The target is a DUF488 domain-containing protein.

Target sequence: MTDRIRTRRIHDPVSDDDGYRVLVDRVWPRGISKQAAALDEWCRELAPSTELRKWFGHDPERWQGFREAYRDELAQCPEALSRLMEQMEKGRVTLLYSASDREHNQAVVLAEVLAQEWAETMGPNESSSPVCYADQVRDTGANRG

Starting binder sequence: MYLLVEVKKKGNPSEYLQVNLEVDEEGNGEIEPAYVDNEELVKRLKKLVYEFIKKNKKFTKEELEEFLKSKYDEDYIIIVDDLDYFQ

Computed backbone of the complex, before any changes:
Amino acid sequence: MTDRIRTRRIHDPVSDDDGYRVLVDRVWPRGISKQAAALDEWCRELAPSTELRKWFGHDPERWQGFREAYRDELAQCPEALSRLMEQMEKGRVTLLYSASDREHNQAVVLAEVLAQEWAETMGPNESSSPVCYADQVRDTGANRG
Amino acid sequence: MYLLVEVKKKGNPSEYLQVNLEVDEEGNGEIEPAYVDNEELVKRLKKLVYEFIKKNKKFTKEELEEFLKSKYDEDYIIIVDDLDYFQ
Repeated sequence: MTDRIRTRRIHDPVSDDDGYRVLVDRVWPRGISKQAAALDEWCRELAPSTELRKWFGHDPERWQGFREAYRDELAQCPEALSRLMEQMEKGRVTLLYSASDREHNQAVVLAEVLAQEWAETMGPNESSSPVCYADQVRDTGANRG
Repeated sequence: MYLLVEVKKKGNPSEYLQVNLEVDEEGNGEIEPAYVDNEELVKRLKKLVYEFIKKNKKFTKEELEEFLKSKYDEDYIIIVDDLDYFQ
């Protein structure tokens, strides 16, 4: 699994490990200043449509329908997805959301989409995967000569 | 009544704003800036919204949206929608 993408609530404290911080809500979170959010990007283009969000209404019975419809919406935004993929090449991207449900929100679905596209881009042609390190020489500054 | 008002100028990301509008049962309105890059944009929007509310005891989000669209030129996108933070 890639560690290049994760989700966090925007209300969680900013972490040095967040990397590129992207808010994926259309509506700005109440009570959070622009400075406190410390965003690198507010990506409204990838947030679910207002109609889809209202239809979902955070109803667990609609979660699978929401996932499918939102993935269809994301397929219409290749430029925004590409921009996030470029950031994933540089380091971690943290998708931020304001919803209280940490498991059933748009950021979870977007993370799945990006992770899938990352794996397809990182297929056999990408050598960033670690190899077995059972006997890796530790570089402690000792003489290697 | 809780509404989201969004004003965006095409091709200029720094002319974007989002405000929350709360109107009580007596027709008093309170505008809370949610996202602002330009204080003059907020000031302009506040003036227009208060003007509208003063003249209209009851209104729909569509009526406010059409009023605001009449005050901005075609380079602006105006959206008035229900604020669903609380749903």

All structures and binding effects described here are computed, not measured.

The first step, L4V + K8E + E65K, is superior to the starting design by the score. On the binder's first strand, E8 forms a salt bridge with target R44, where the like-charged lysine had no steady contact. The smaller V4 only grazes target V27, and helix position 65 stays out of the interface. Elsewhere, binder L83 and Y85 gain contacts, while Q18 and E32 lose some. The new charge pair is a plausible cause, though this step cannot separate the edits. All three are kept, and this design becomes the parent, the best so far and the basis for further edits.

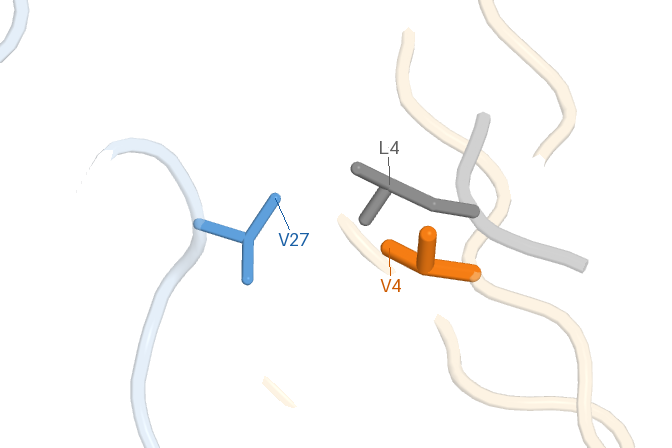
L4V beside target V27, with the old side chain in gray, the new one in orange and target residues in blue. Each close-up shows one of several predicted models, with close polar atoms joined by dashes; a bond that most other predictions lack is treated as absent in the text.

D37N + F86I is predicted to be harmful. In a binder loop, the salt bridge from D37 to target K34 becomes a hydrogen bond from neutral asparagine. Near the binder's C terminus, F86 lies against target R26, V27 and T50, whereas the shorter, branched isoleucine rests on R53 instead. Either change could account for the loss, and neither is kept.

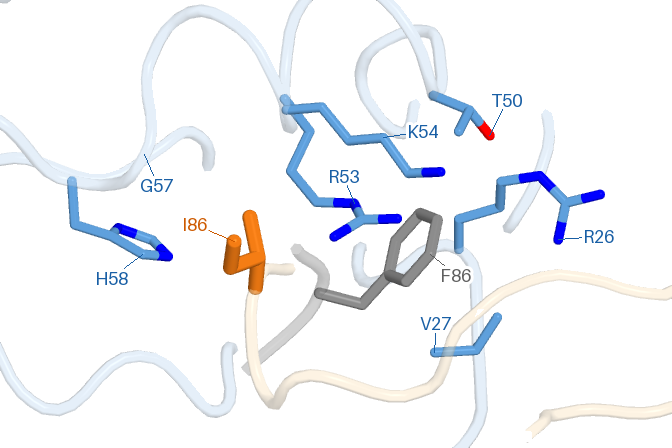
F86I among target R26, V27, T50, R53 and H58.

V4Y + L83A + F86L comes out level with the parent by the score. Binder Y4 restores fuller contact with target V27, but A83 gives up the leucine's contact with target R30. The pose shifts, and L86 settles against target H58, adding a backbone hydrogen bond. Binder Y16 and Q18 gain hydrogen bonds, while E8 loses its salt bridge. Gains and losses appear to cancel, and the parent stays.

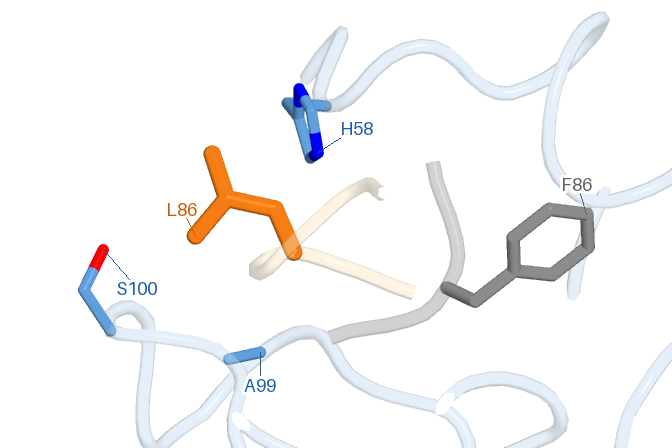
F86L near target H58, A99 and S100, with the old binder laid onto the new pose.

The next step, Q18M, is inferior by the score. On the binder's second strand, Q18 lies against target V27 and W28 and hydrogen-bonds to the W28 backbone. Methionine is similar in length but lacks the amide that makes this bond. The variant cannot be placed reliably on the target, so blaming the missing bond is tentative. Glutamine stays.

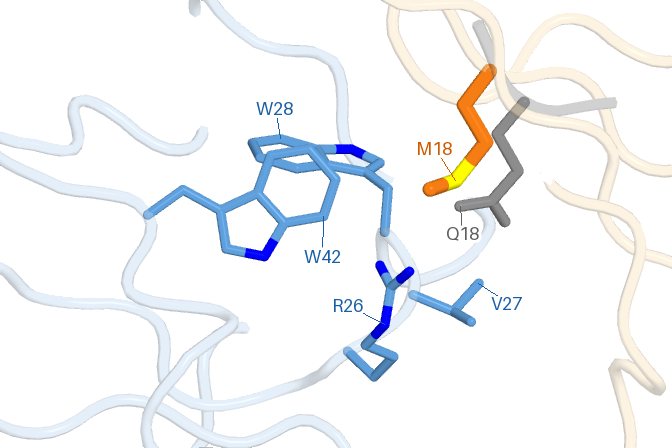
Q18M near target R26, V27, W28 and W42.

I79F is predicted to be helpful. Isoleucine on the binder's fourth strand only brushes target R26, while phenylalanine reaches far enough to lie against it. An aromatic ring suits the long hydrocarbon stem and flat charged end of arginine, which may explain the gain. F79 joins the parent.

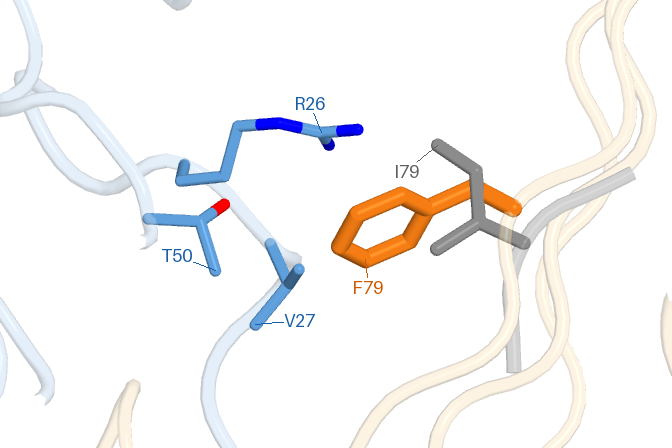
I79F beside target R26, V27 and T50.

F86Y is predicted to be harmless, but no improvement. Tyrosine preserves the ring's contacts with target R26, V27 and T50 and also reaches R53. The site seems to have room for a hydroxyl without rewarding it, and the parent keeps phenylalanine.

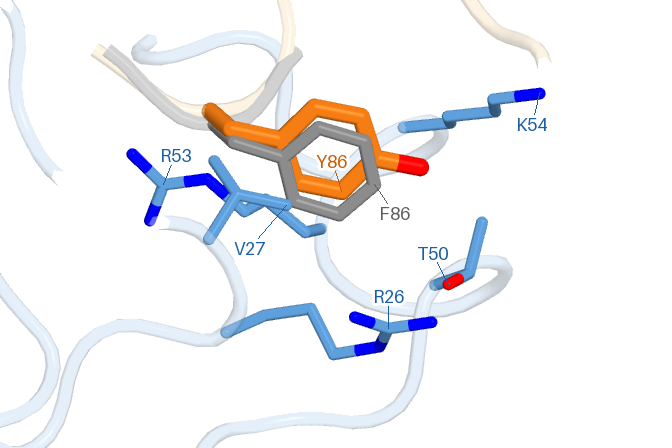
F86Y among target R26, V27, T50, R53 and K54.

Restoring the original lysine with E8K gives a design inferior by the score. The salt bridge to target R44 disappears, and binder Q18 no longer rests against target W28. This reversal isolates one edit from the first step and supports the value of a negative charge at binder position 8. E8 is retained.

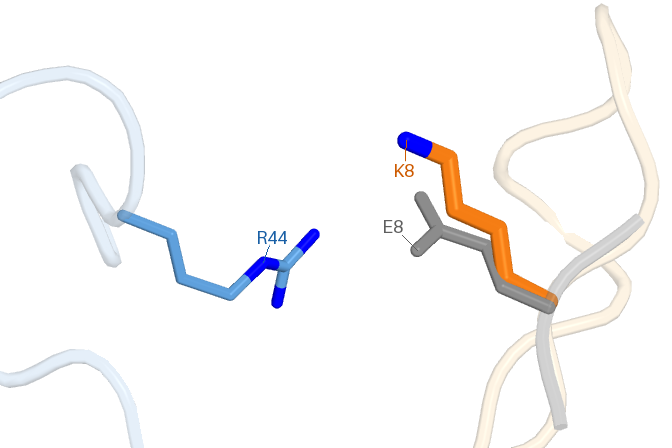
E8K beside target R44.

By the score, K46M is superior to the parent. Position 46 lies in the binder's first helix, and neither lysine nor methionine makes steady contact with the target. The contacts do not explain this result. Methionine might suit the binder's own fold, but that is conjecture. M46 is carried forward.

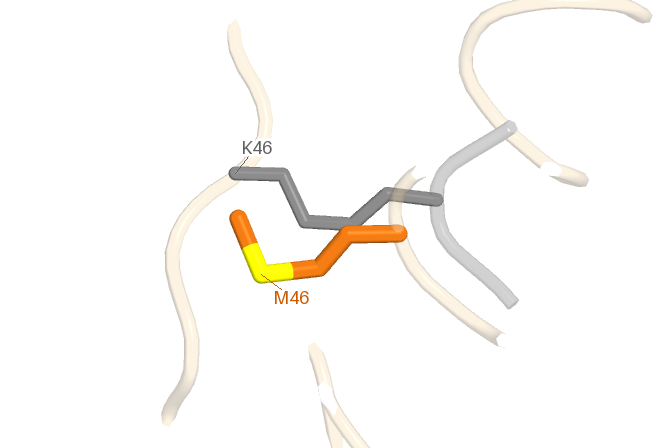
K46M, with no target residue close enough to be drawn.

Y35L + D84A + F86Q is predicted to be very harmful. Binder Y35 spans target W28, K34 and W42 from its loop, and leucine keeps only the first two. Polar Q86 holds on to target V27 but loses R26, T50 and a backbone hydrogen bond to R53. Position 84 has no steady contact in this parent or the variant. Binder Y2 also leaves target R30. Removing two aromatic rings probably costs much of the close fit, though their shares cannot be separated here. The parent is unchanged.

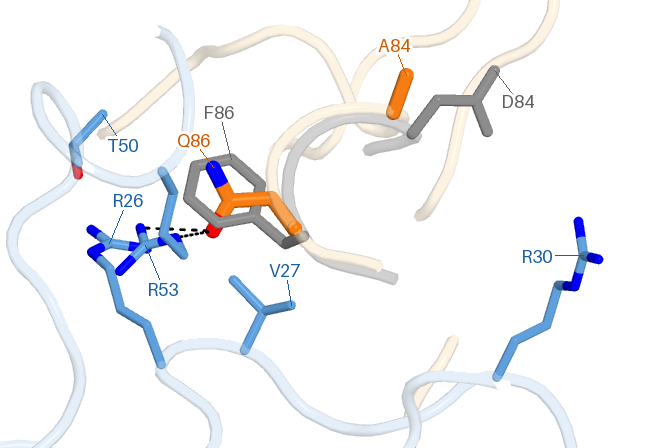
F86Q and D84A near target R26, V27, R30, T50 and R53.

The pair Y2I + Q18F is inferior by the score. At the start of the binder's first strand, isoleucine contacts target R30 as tyrosine did, and binder E22 and E32 gain salt bridges to that arginine. F18, however, trades the hydrogen bond and contact with target W28 for contacts with W42 and R44. As with methionine, the loss of the glutamine amide is a likely cost. The pair is dropped.

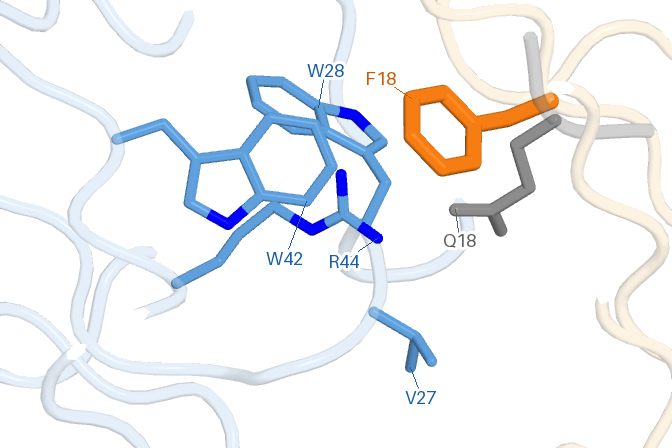
Q18F among target V27, W28, W42 and R44.

E8K, now made in the parent carrying M46, is predicted to be harmful. Lysine again cannot replace the glutamate's salt bridge to target R44. No other contact is lost this time, which points more directly to the charge pair. E8 stays.

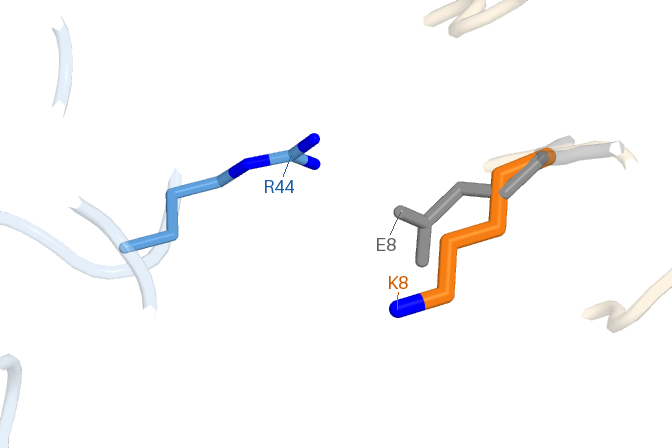
E8K next to target R44.

D37E leaves the score about where it was. Glutamate is one methylene longer than aspartate and makes the same salt bridge with target K34. The binder loop and the flexible lysine can apparently accommodate either length. The parent keeps D37.

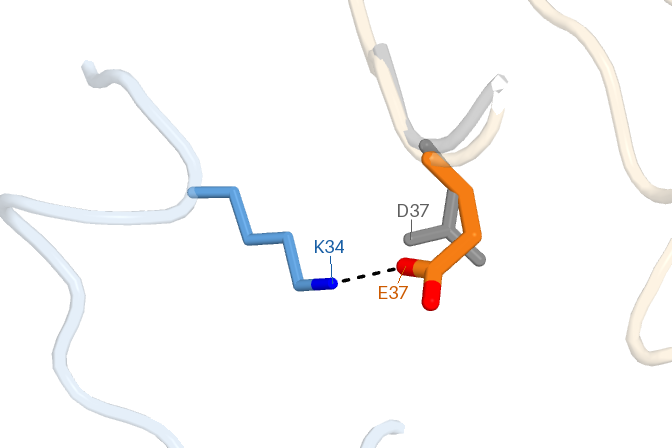
D37E beside target K34.

D37G + F79L is far inferior by the score. Glycine removes the salt bridge to target K34, and nearby binder Y35 loses its contacts with target W28, K34 and W42. At binder position 79, the light contact this parent makes with target R26 and T50 shrinks to R26 alone. New contacts from binder E8, Q18 and A34 do not compensate. Glycine may loosen the loop that presents Y35, although F79L could contribute too. Both edits are discarded.

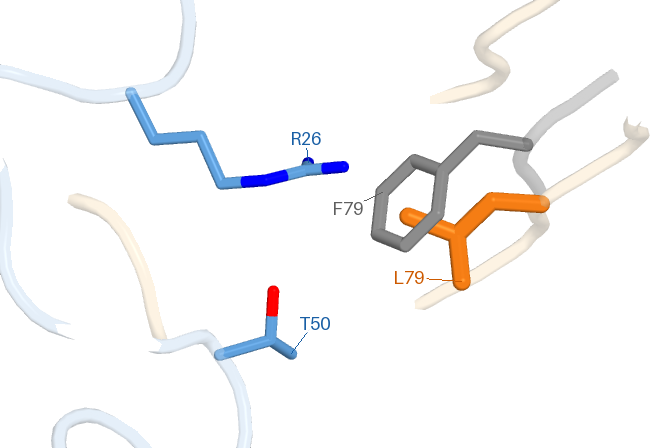
F79L near target R26 and T50.

F79S + Q87W is predicted to do substantial harm. The small serine loses steady contact with the target. At the binder's last position, Q87 rests on target R30 and makes backbone hydrogen bonds to R53 and H58, whereas tryptophan only skims D25, R53, H58 and S98. Its bulk may displace the chain end, but the damage cannot be assigned to one edit. Neither is kept.

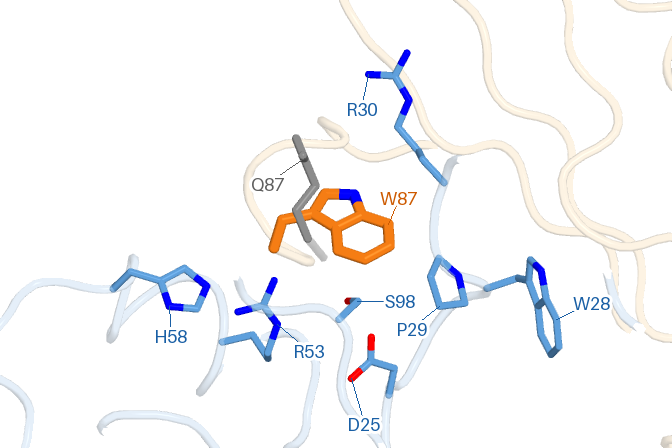
Q87W among target D25, W28, R30, R53, H58 and S98.

On its own, F86Q is far inferior to the parent by the score. Glutamine leaves target R26, V27 and T50 for H58 and loses the backbone hydrogen bond to R53. The pose shifts, and binder Y85 moves from target R53 and K54 to R30. This edit alone could therefore account for the large loss in the earlier triple that contained it. Leucine also moved to H58, with no net penalty in its own combination, so the change from a hydrophobic to a polar side chain may matter as well as the lost ring. F86 remains.

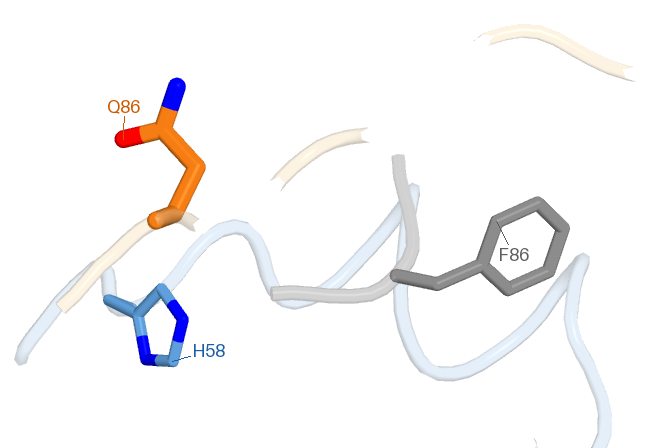
F86Q beside target H58, with the old binder laid onto the new pose.

Y2I + D37E is predicted to be helpful. Binder I2 keeps the contact with target R30, and E37 keeps the salt bridge with target K34. Binder E22 and E32 again form salt bridges with R30. Since D37E alone made little difference, the gain probably comes from Y2I, whose smaller side chain may let the arginine reach both glutamates. That also points to Q18F as the harmful member of the earlier pair. Both edits enter the parent.

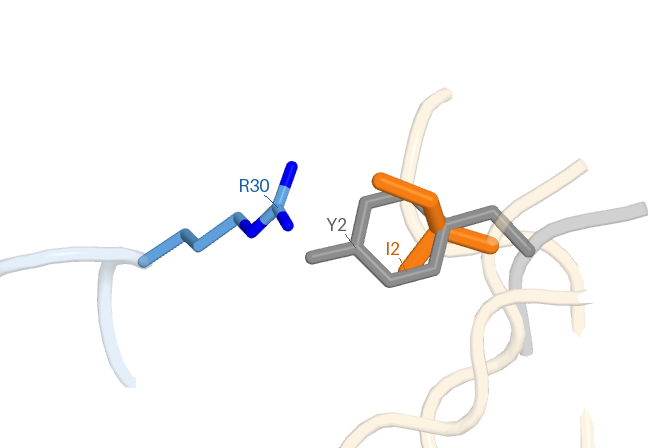
Y2I beside target R30.

With E6V + Y16D + F86I, the design is far inferior by the score. On the binder's first strand, valine gives up the salt bridges from E6 to target R26 and R44. Loop residue D16 gains a salt bridge to R44 but sacrifices the tyrosine's broad contact with target W42 and R44. I86 retains only target V27, and binder E22 loses its pairing with target R30. One new charge pair seems a poor exchange for all this, though no single edit can be blamed. The parent stands.

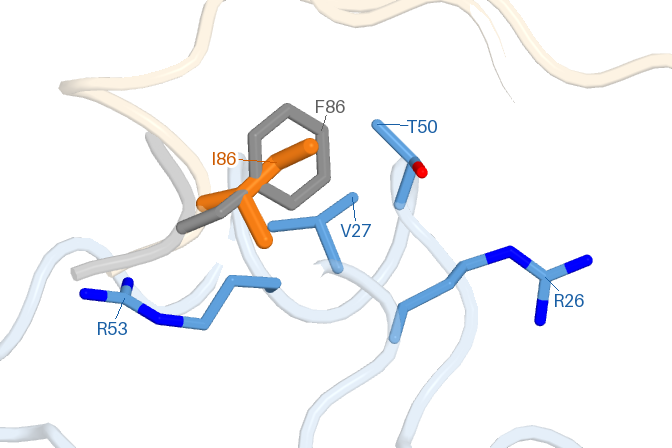
F86I near target R26, V27, T50 and R53.

D81S is predicted to be harmful. Aspartate on the binder's fourth strand forms a salt bridge with K54 in a target helix, while neutral serine only grazes target T50. Binder Y35 loses contact with target K34, and F79 with target T50. A new salt bridge from binder E8 to target R26 does not make up the difference. The lost charge is the likeliest cause, and D81 is retained.

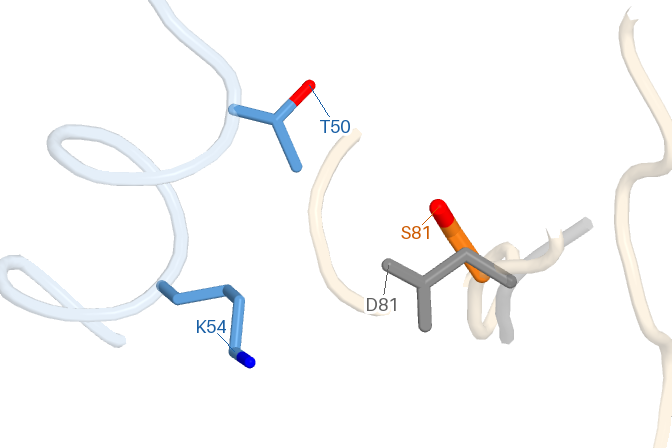
D81S near target T50 and K54.

The best design overall carries Y2I + L4V + K8E + D37E + K46M + E65K + I79F. It is far superior to the starting design by the score, and its interface is predicted with confidence.

Final binder sequence: MILVVEVEKKGNPSEYLQVNLEVDEEGNGEIEPAYVENEELVKRLMKLVYEFIKKNKKFTKEELKEFLKSKYDEDYIIFVDDLDYFQ

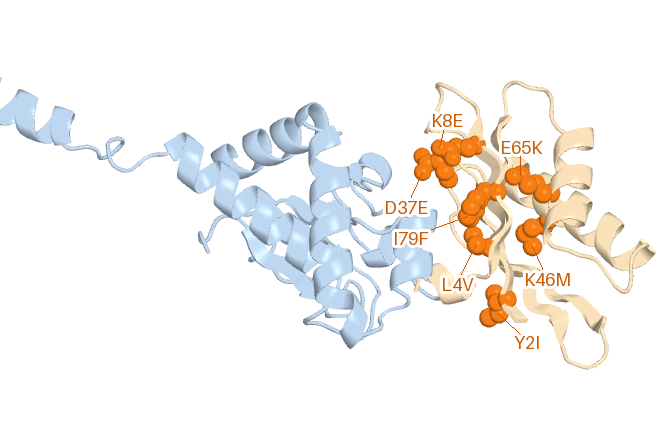
The final complex, with the target in pale blue, the binder in pale orange and the side chains that differ from the start as orange spheres.

The predictions favor a binder that meets this target's arginines and lysines with acidic side chains. Binder E6 pairs with target R26 and R44, E8 with R44, E22 and E32 with R30, either aspartate or glutamate at 37 with K34, and D81 with K54. The evidence is most direct at positions 8 and 81, where single edits remove the charge.

They also favor aromatic rings between those charge pairs: binder F79 against target R26 and T50, and phenylalanine or tyrosine at 86 against R26, V27 and T50. Binder Y16 and Y35 cover the region around target W42, though they are tested only in combinations. Glutamine at binder position 18 supplies a hydrogen bond to the target W28 backbone, isoleucine at 2 appears to suit target R30, and methionine at 46 is preferred for reasons the contacts do not reveal.

The predicted liabilities are lysine at binder position 8, methionine or phenylalanine at 18, serine at 81 and, above all, glutamine at 86. Combinations that remove the charge at 6 or 37, shrink the side chain at 79 or put tryptophan at 87 are also disfavored, with less certainty about which edit is responsible.